An isoleucine, ringed by aromatic and acidic side chains, marked a surface site on the ribosome-associated translation inhibitor RaiA from a candidate division TA06 bacterium. This protein was the target for a 65-residue minibinder.

Target sequence: MKNKLELTARHFDLTDNIRDFVEKKLTKFDKHNKYIINMRMVLEQENNRNHVELTIKTRDTIFSSKDEGYDLYISIDNVVDKMHSQLFKHRELFETRRKSS

Starting binder: DEEARLRDNFFDSLAVSRRQGILSPRLKRRLRDIFERHVESPELDEAAMRRELEEAIAEELRAAQ

Backbone model:
Amino acid sequence: MKNKLELTARHFDLTDNIRDFVEKKLTKFDKHNKYIINMRMVLEQENNRNHVELTIKTRDTIFSSKDEGYDLYISIDNVVDKMHSQLFKHRELFETRRKSS
Amino acid sequence: DEEARLRDNFFDSLAVSRRQGILSPRLKRRLRDIFERHVESPELDEAAMRRELEEAIAEELRAAQ
């Protein structure tokens, strides 16, 4: 899964701690590995605000989630949670198609 | 450091709420607001924030009965 992640930081240096945190959070998508084509996370810091956007390209469509706030790690956690909810809802539709065989 | 410990306490509160079955978008926002207020304070008080997080969880648990 990690080899499908493109992680970009704007206006600050991407540290090992941030990368490790992102990679740990994204492990919840490992069960969707065959379905996911790539993942792109963009981290942007300006003044005291952080903006995080996560885009996951799948075989069916492109999913996007974003958050902004004071703490980068909390914003990363939130975009991952939002994305997981989107994929969970879509997974139910995907599993229904498979069962109809 | 102190900010990292505050952040750890916040994520612990999410984990507790999830295990108790009460985690919702509203509770998550409430817990996040508590964290953001404390981390922006000139004096970082880990114990005070932890007590606020625990009280919010306890209140939600009582409301769920």

Every structure and outcome below came from prediction, and nothing was measured. Each variant introduced mutations into the best binder so far, called the parent, and was compared with it.

## Variant 1: E40Q

The starting binder had no reliable placement on the target, so E40, in its second helix, had no assignable contacts. The model output for E40Q was improved binding. Q40 lay against target Y70, and removing a negative charge may have eased the approach to this acidic surface. This variant became the parent.

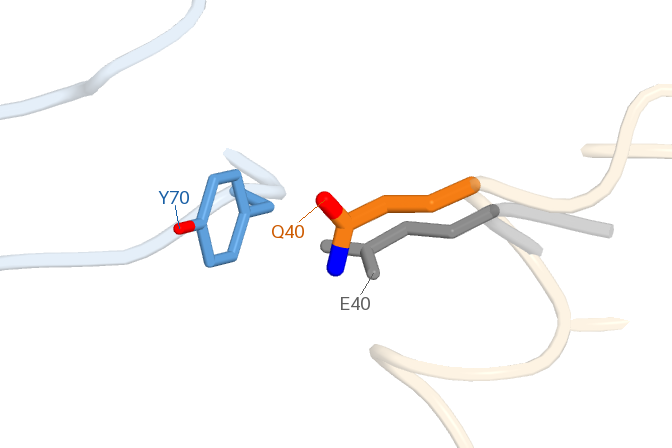
E40Q beside target Y70, with the old side chain in gray, the new one in orange and the target in blue. Only one of the repeated predictions is pictured each time, with dashes for its possible hydrogen bonds; the discussion ignores those that don't recur across predictions.

## Variant 2: E36Q

E36Q made the same exchange one helical turn earlier, where E36 touched target Y70. Introduced into the parent, it produced a large loss in predicted binding. No dependable pose remained. The contacts did not explain why, but removing an acid was evidently no general recipe.

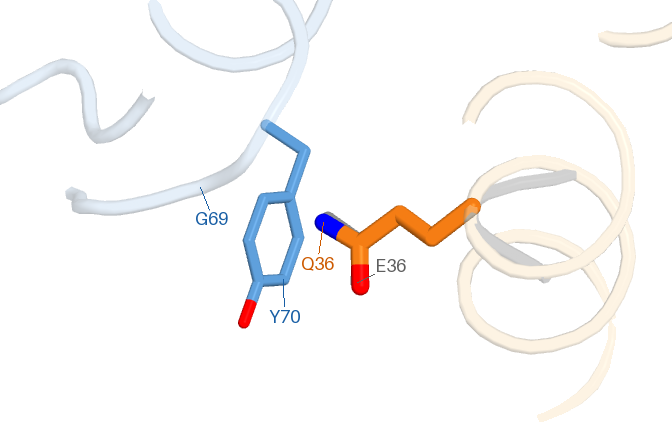
E36Q overlaid on the parent's pose, near target G69 and Y70.

## Variant 3: F11Y

F11Y added a hydroxyl to a first-helix ring that contacted target F21, I74 and D77. In the model, this lowered affinity. The binder's placement became uncertain, perhaps because a polar group is costly to bury against hydrophobic side chains.

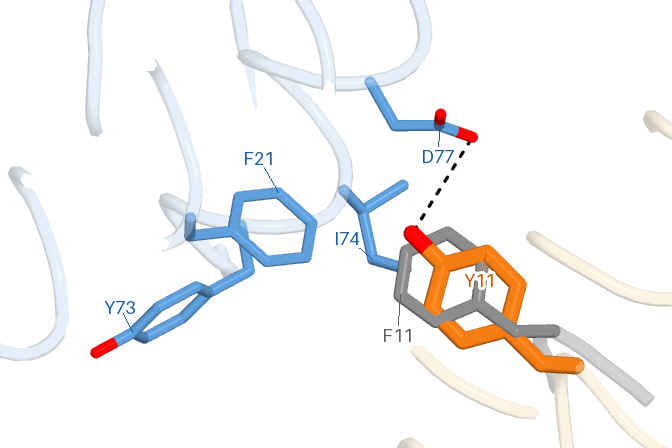
F11Y with target F21, Y73, I74 and D77.

## Variant 4: R18N and Q40H

R18 formed a salt bridge with target D81, while Q40 rested on target Y70. Given R18N and Q40H, the binder was expected to bind far worse. It could not be placed reliably, and either the lost charge or the new histidine ring could have been responsible.

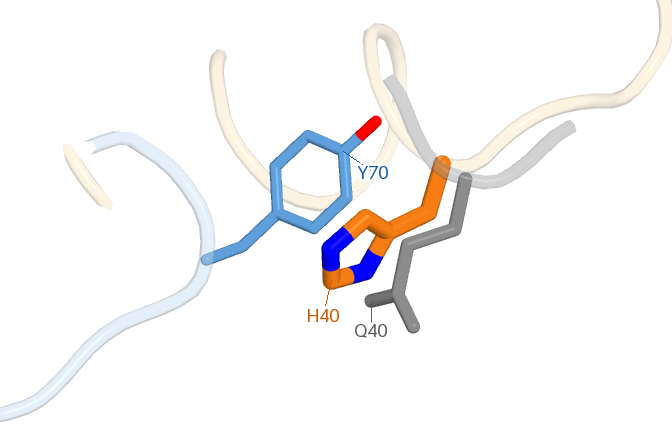
Q40H beside target Y70.

## Variant 5: R32H and L44P

R32 paired with target D67, hydrogen-bonded to the target's S75 and E68 backbone, and touched its I74. The binder's loop residue L44 had no lasting contact. For R32H with L44P, the model reported impaired binding. The pose was unresolved. Histidine, shorter and mostly neutral, probably could not replace the salt bridge, although the proline may also have contributed.

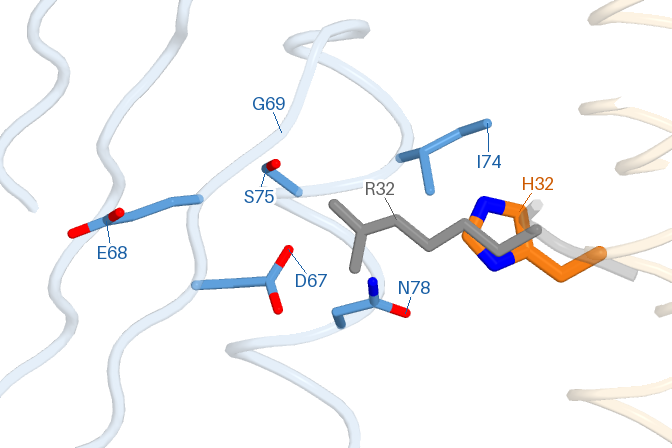
R32H with target D67, E68, I74 and S75.

## Variant 6: E3Q

E3Q neutralized a first-helix glutamate that sat close to another negative charge, target D71. In the parent, it produced a large gain in predicted binding. Q3 hydrogen-bonded to the target's D71 and Y70 backbone, and binder V39 now also met that tyrosine. The amide, which can donate hydrogen bonds, apparently turned repulsion into attraction. E3Q joined E40Q in the parent.

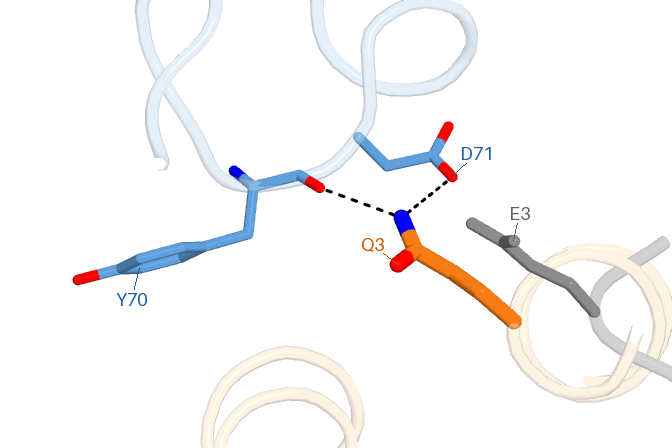
E3Q with target Y70 and D71.

## Variant 7: F10W and K28S

F10W enlarged a ring touching target I74, and K28S removed a lysine bridging target D77 and D81. Together they sharply lowered computed affinity. No convincing complex emerged. Crowding and lost salt bridges were both plausible causes.

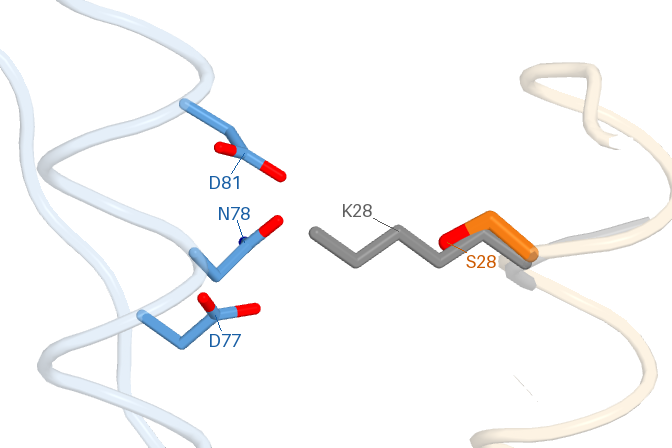
K28S overlaid on the parent's pose, near target D77, N78 and D81.

## Variant 8: R7L and F10I

R7 lay along target D71 and Y73, forming a salt bridge with the aspartate, and F10 touched target I74. With R7L and F10I, the binder was predicted to bind much worse. It lost its defined pose, suggesting that aliphatic side chains could not replace the charge, the ring or both.

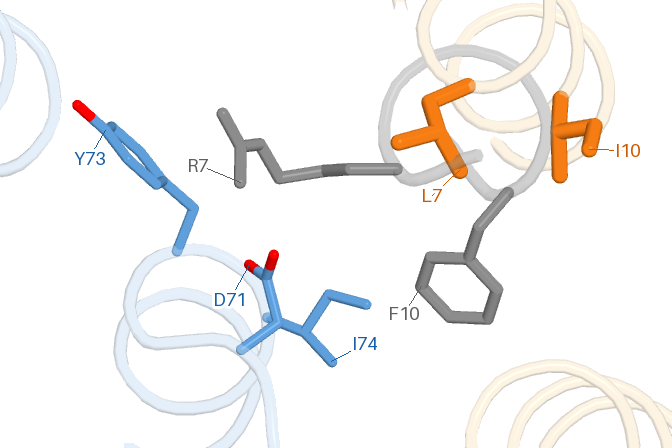
R7L and F10I overlaid on the parent's pose, near target D71, Y73 and I74.

## Variant 9: F35P and E36D

F35 contacted target D71 and I74, and E36 contacted target Y70. The model's verdict on F35P with E36D was severely impaired binding. No trustworthy placement remained. Proline may have disrupted the second helix, but its effect could not be separated from that of the shorter acid.

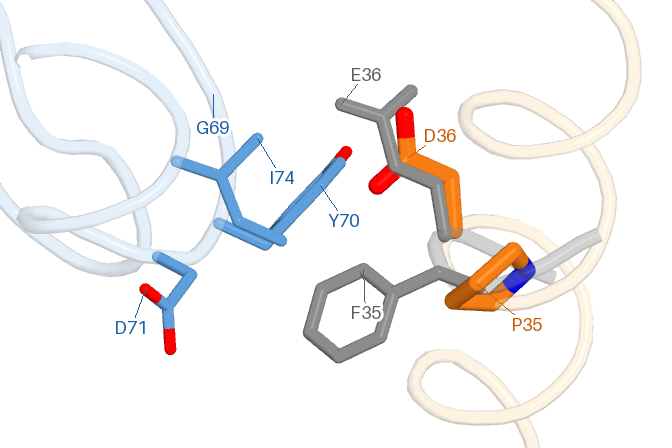
F35P and E36D overlaid on the parent's pose, near target Y70, D71 and I74.

## Variant 10: E36F

E36F put an aromatic ring where glutamate had met target Y70. Introduced into the parent, it caused a large predicted loss of binding. The model found no firm pose, so a neighboring tyrosine was apparently not enough to make a ring welcome here.

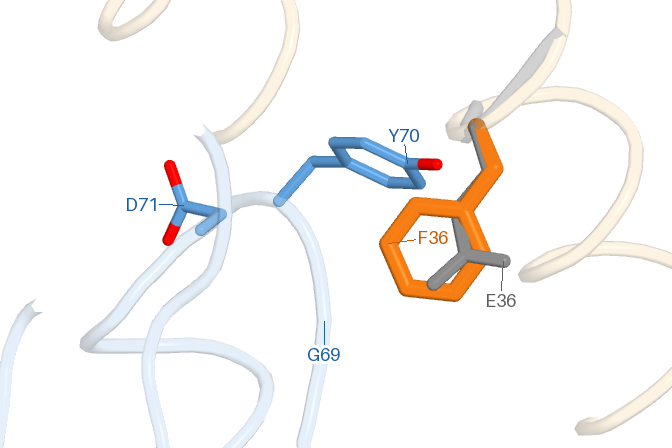
E36F overlaid on the parent's pose, near target G69, Y70 and D71.

## Variant 11: R32Q

R32Q replaced the arginine that reached the target's D67, E68 backbone and I74. Its effect was to lower modelled affinity. Q32 still touched target I74, and both it and binder K28 gained hydrogen bonds to target N78. These seemingly did not repay the lost salt bridge and backbone bond, or the separation of binder V39 from target Y70.

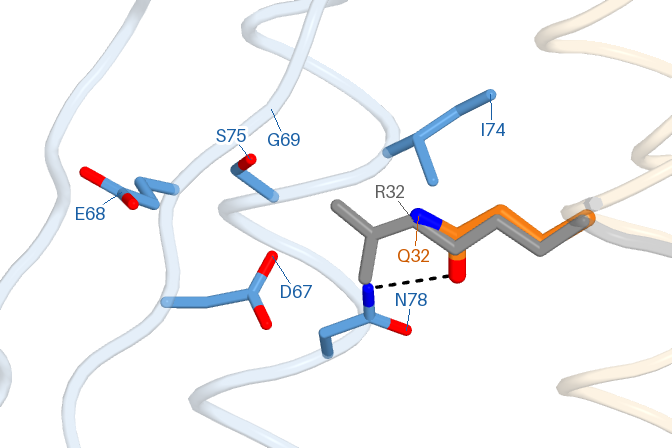
R32Q with target D67, E68, I74 and N78.

## Variant 12: K28F

K28 paired with both target D77 and D81. Given K28F, the binder was expected to bind far more weakly. Its position became uncertain, and this single mutation suggested that the two aspartates needed a positive partner.

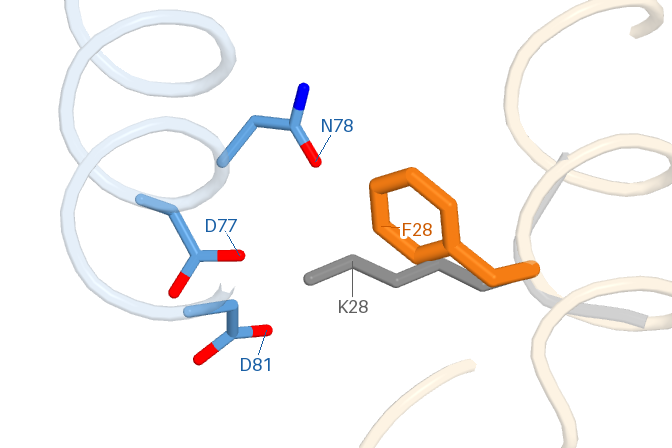
K28F overlaid on the parent's pose, near target D77, N78 and D81.

## Variant 13: F35K

F35K substituted a positive side chain for the ring covering target D71 and I74. The model returned greatly impaired binding. There was no reliable pose. Despite the nearby acid, hydrophobic cover for the isoleucine probably mattered more than a possible salt bridge.

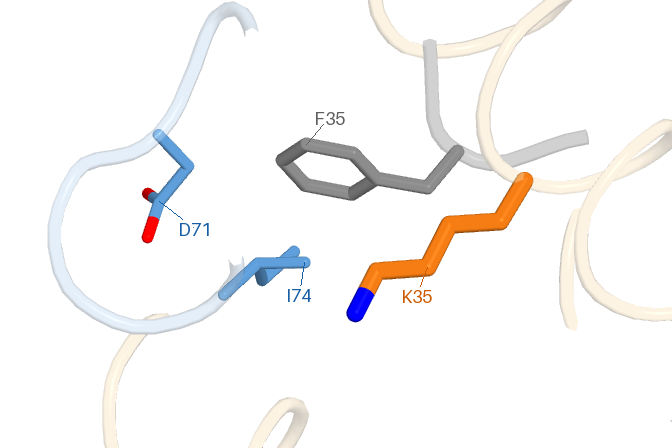
F35K overlaid on the parent's pose, near target D71 and I74.

## Variant 14: R7G

R7G removed the side chain that paired with target D71 and leaned on target Y73. In the parent, it produced a steep loss in computed binding. The complex was no longer well defined. Glycine offers neither charge nor packing surface, and it may also have loosened the helix.

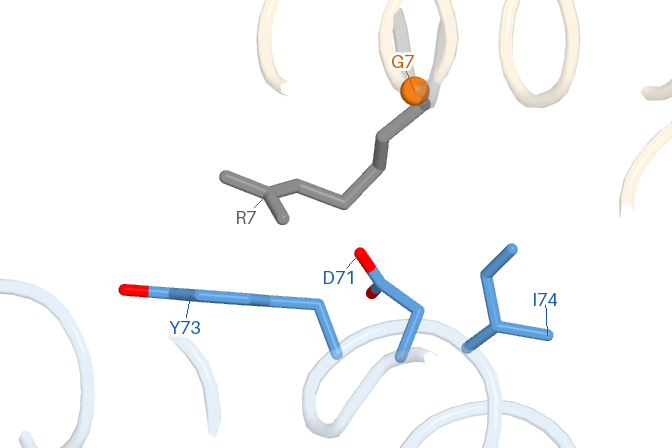
R7G overlaid on the parent's pose, near target D71, Y73 and I74.

## Variant 15: F35Y

F35Y added a hydroxyl to the ring against target D71 and I74. This lowered predicted affinity greatly and left no credible pose. As at binder position 11, the site seemed to have little room for a polar tip.

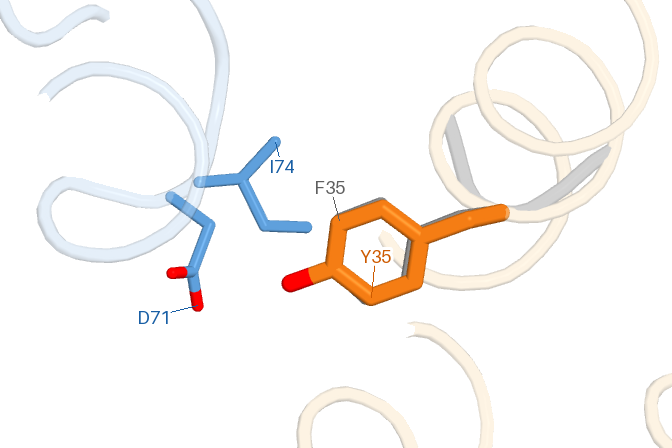
F35Y overlaid on the parent's pose, near target D71 and I74.

## Variant 16: E36T

E36T placed a short, branched side chain where glutamate touched target Y70. With it, the binder was predicted to bind worse. T36 kept the tyrosine contact, but binder V39 lost its own, which may account for the decline. The contacts left unclear why threonine cost less than glutamine had.

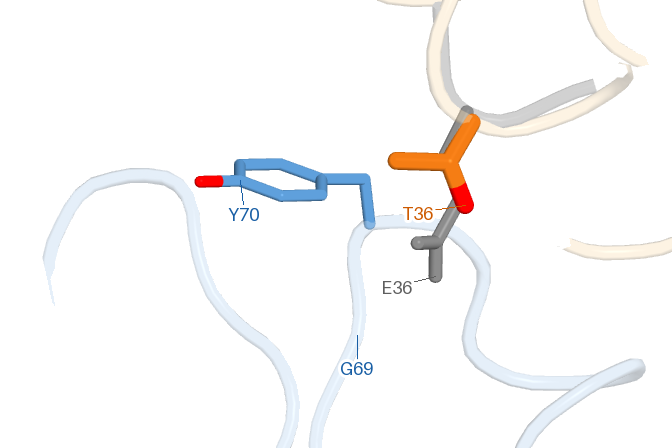
E36T with target G69 and Y70.

## Variant 17: F11L

F11 nestled among target F21, Y73, I74 and D77. The model output for F11L was strongly impaired binding. L11 made no persistent target contact, although binder R7 now touched target I74. Leucine was probably too small to span the patch.

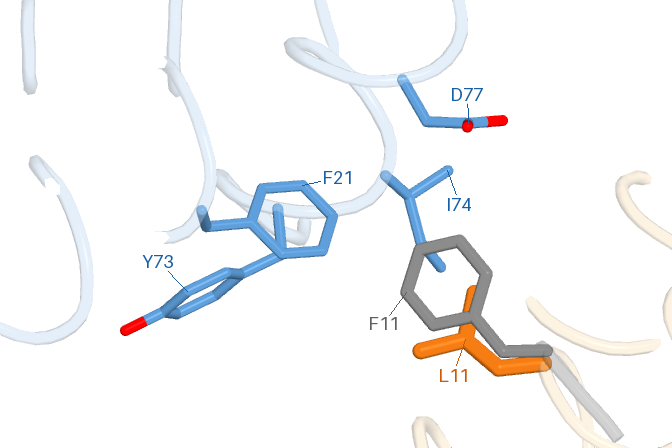
F11L with target F21, Y73, I74 and D77.

## Variant 18: E2M and R32K

E2 had no stable target contact, whereas R32 engaged the target's D67, E68 backbone and I74. Introduced together, E2M and R32K produced a gain in predicted binding. K32 kept those interactions, and M2 stayed off the interface. Binder K28 gained a hydrogen bond to target N78, and binder E36 gained one to the target's Y70 backbone. Lysine may have allowed a closer fit, or losing an acid may have reduced long-range repulsion, but neither mutation was tested alone. Both were carried forward.

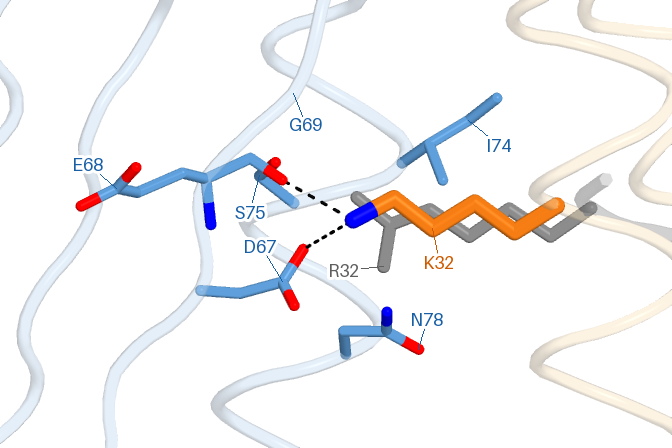
R32K with target D67, E68, I74 and N78.

## Variant 19: F11L

F11L was tried in the new parent, where F11 still contacted target F21, Y73, I74 and D77. It again lowered modelled affinity sharply, this time leaving no dependable pose. The gains elsewhere apparently could not make up for the ring.

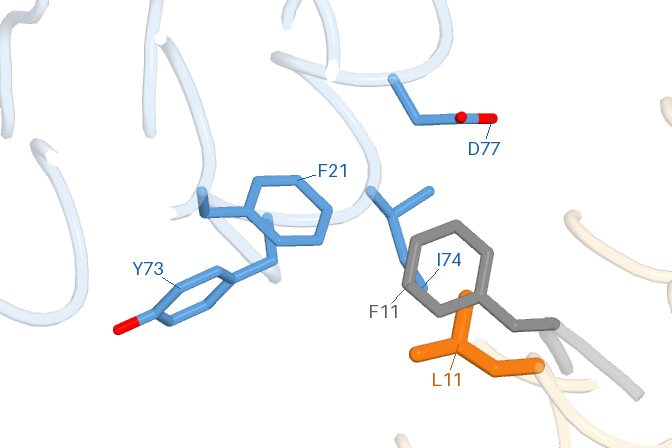
F11L among target F21, Y73, I74 and D77.

## The resulting design

The best design was variant 18, carrying E2M, E3Q, R32K and E40Q. Its interface was modelled with confidence, and its predicted binding was far better than that of the starting binder.

Final binder: DMQARLRDNFFDSLAVSRRQGILSPRLKRRLKDIFERHVQSPELDEAAMRRELEEAIAEELRAAQ

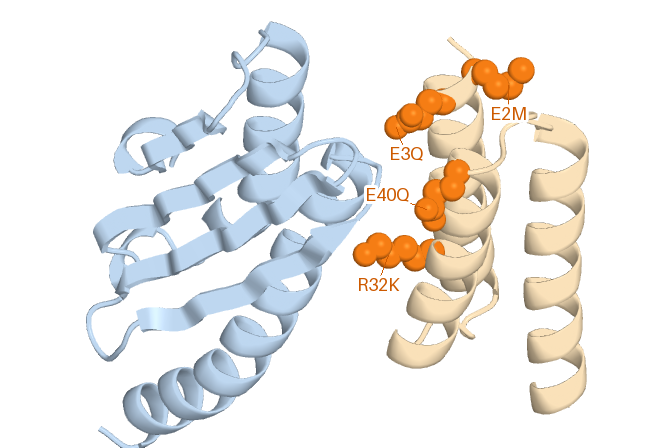
The final complex, with the target in pale blue, the binder in pale orange and side chains that differ from the start as orange spheres.

The predictions favored a core of phenylalanines at binder positions 10, 11 and 35, gathered around target I74. The evidence was firmest at 11 and 35, since 10 was never mutated alone. Around that core, they favored positive side chains facing the target's acids: R7 for target D71, K28 for target D77 and D81, and lysine or arginine at 32 for target D67. Near target Y70 and D71, they preferred glutamine to glutamate at binder positions 3 and 40, with V39 and E36 lying against the tyrosine.

The changes to avoid, by the same predictions, were adding a hydroxyl to F11 or F35, replacing either ring, and removing the positive side chains at 7, 28 or 32. Binder E36 was also best left alone: acidic as this site was, every replacement tried there weakened predicted binding.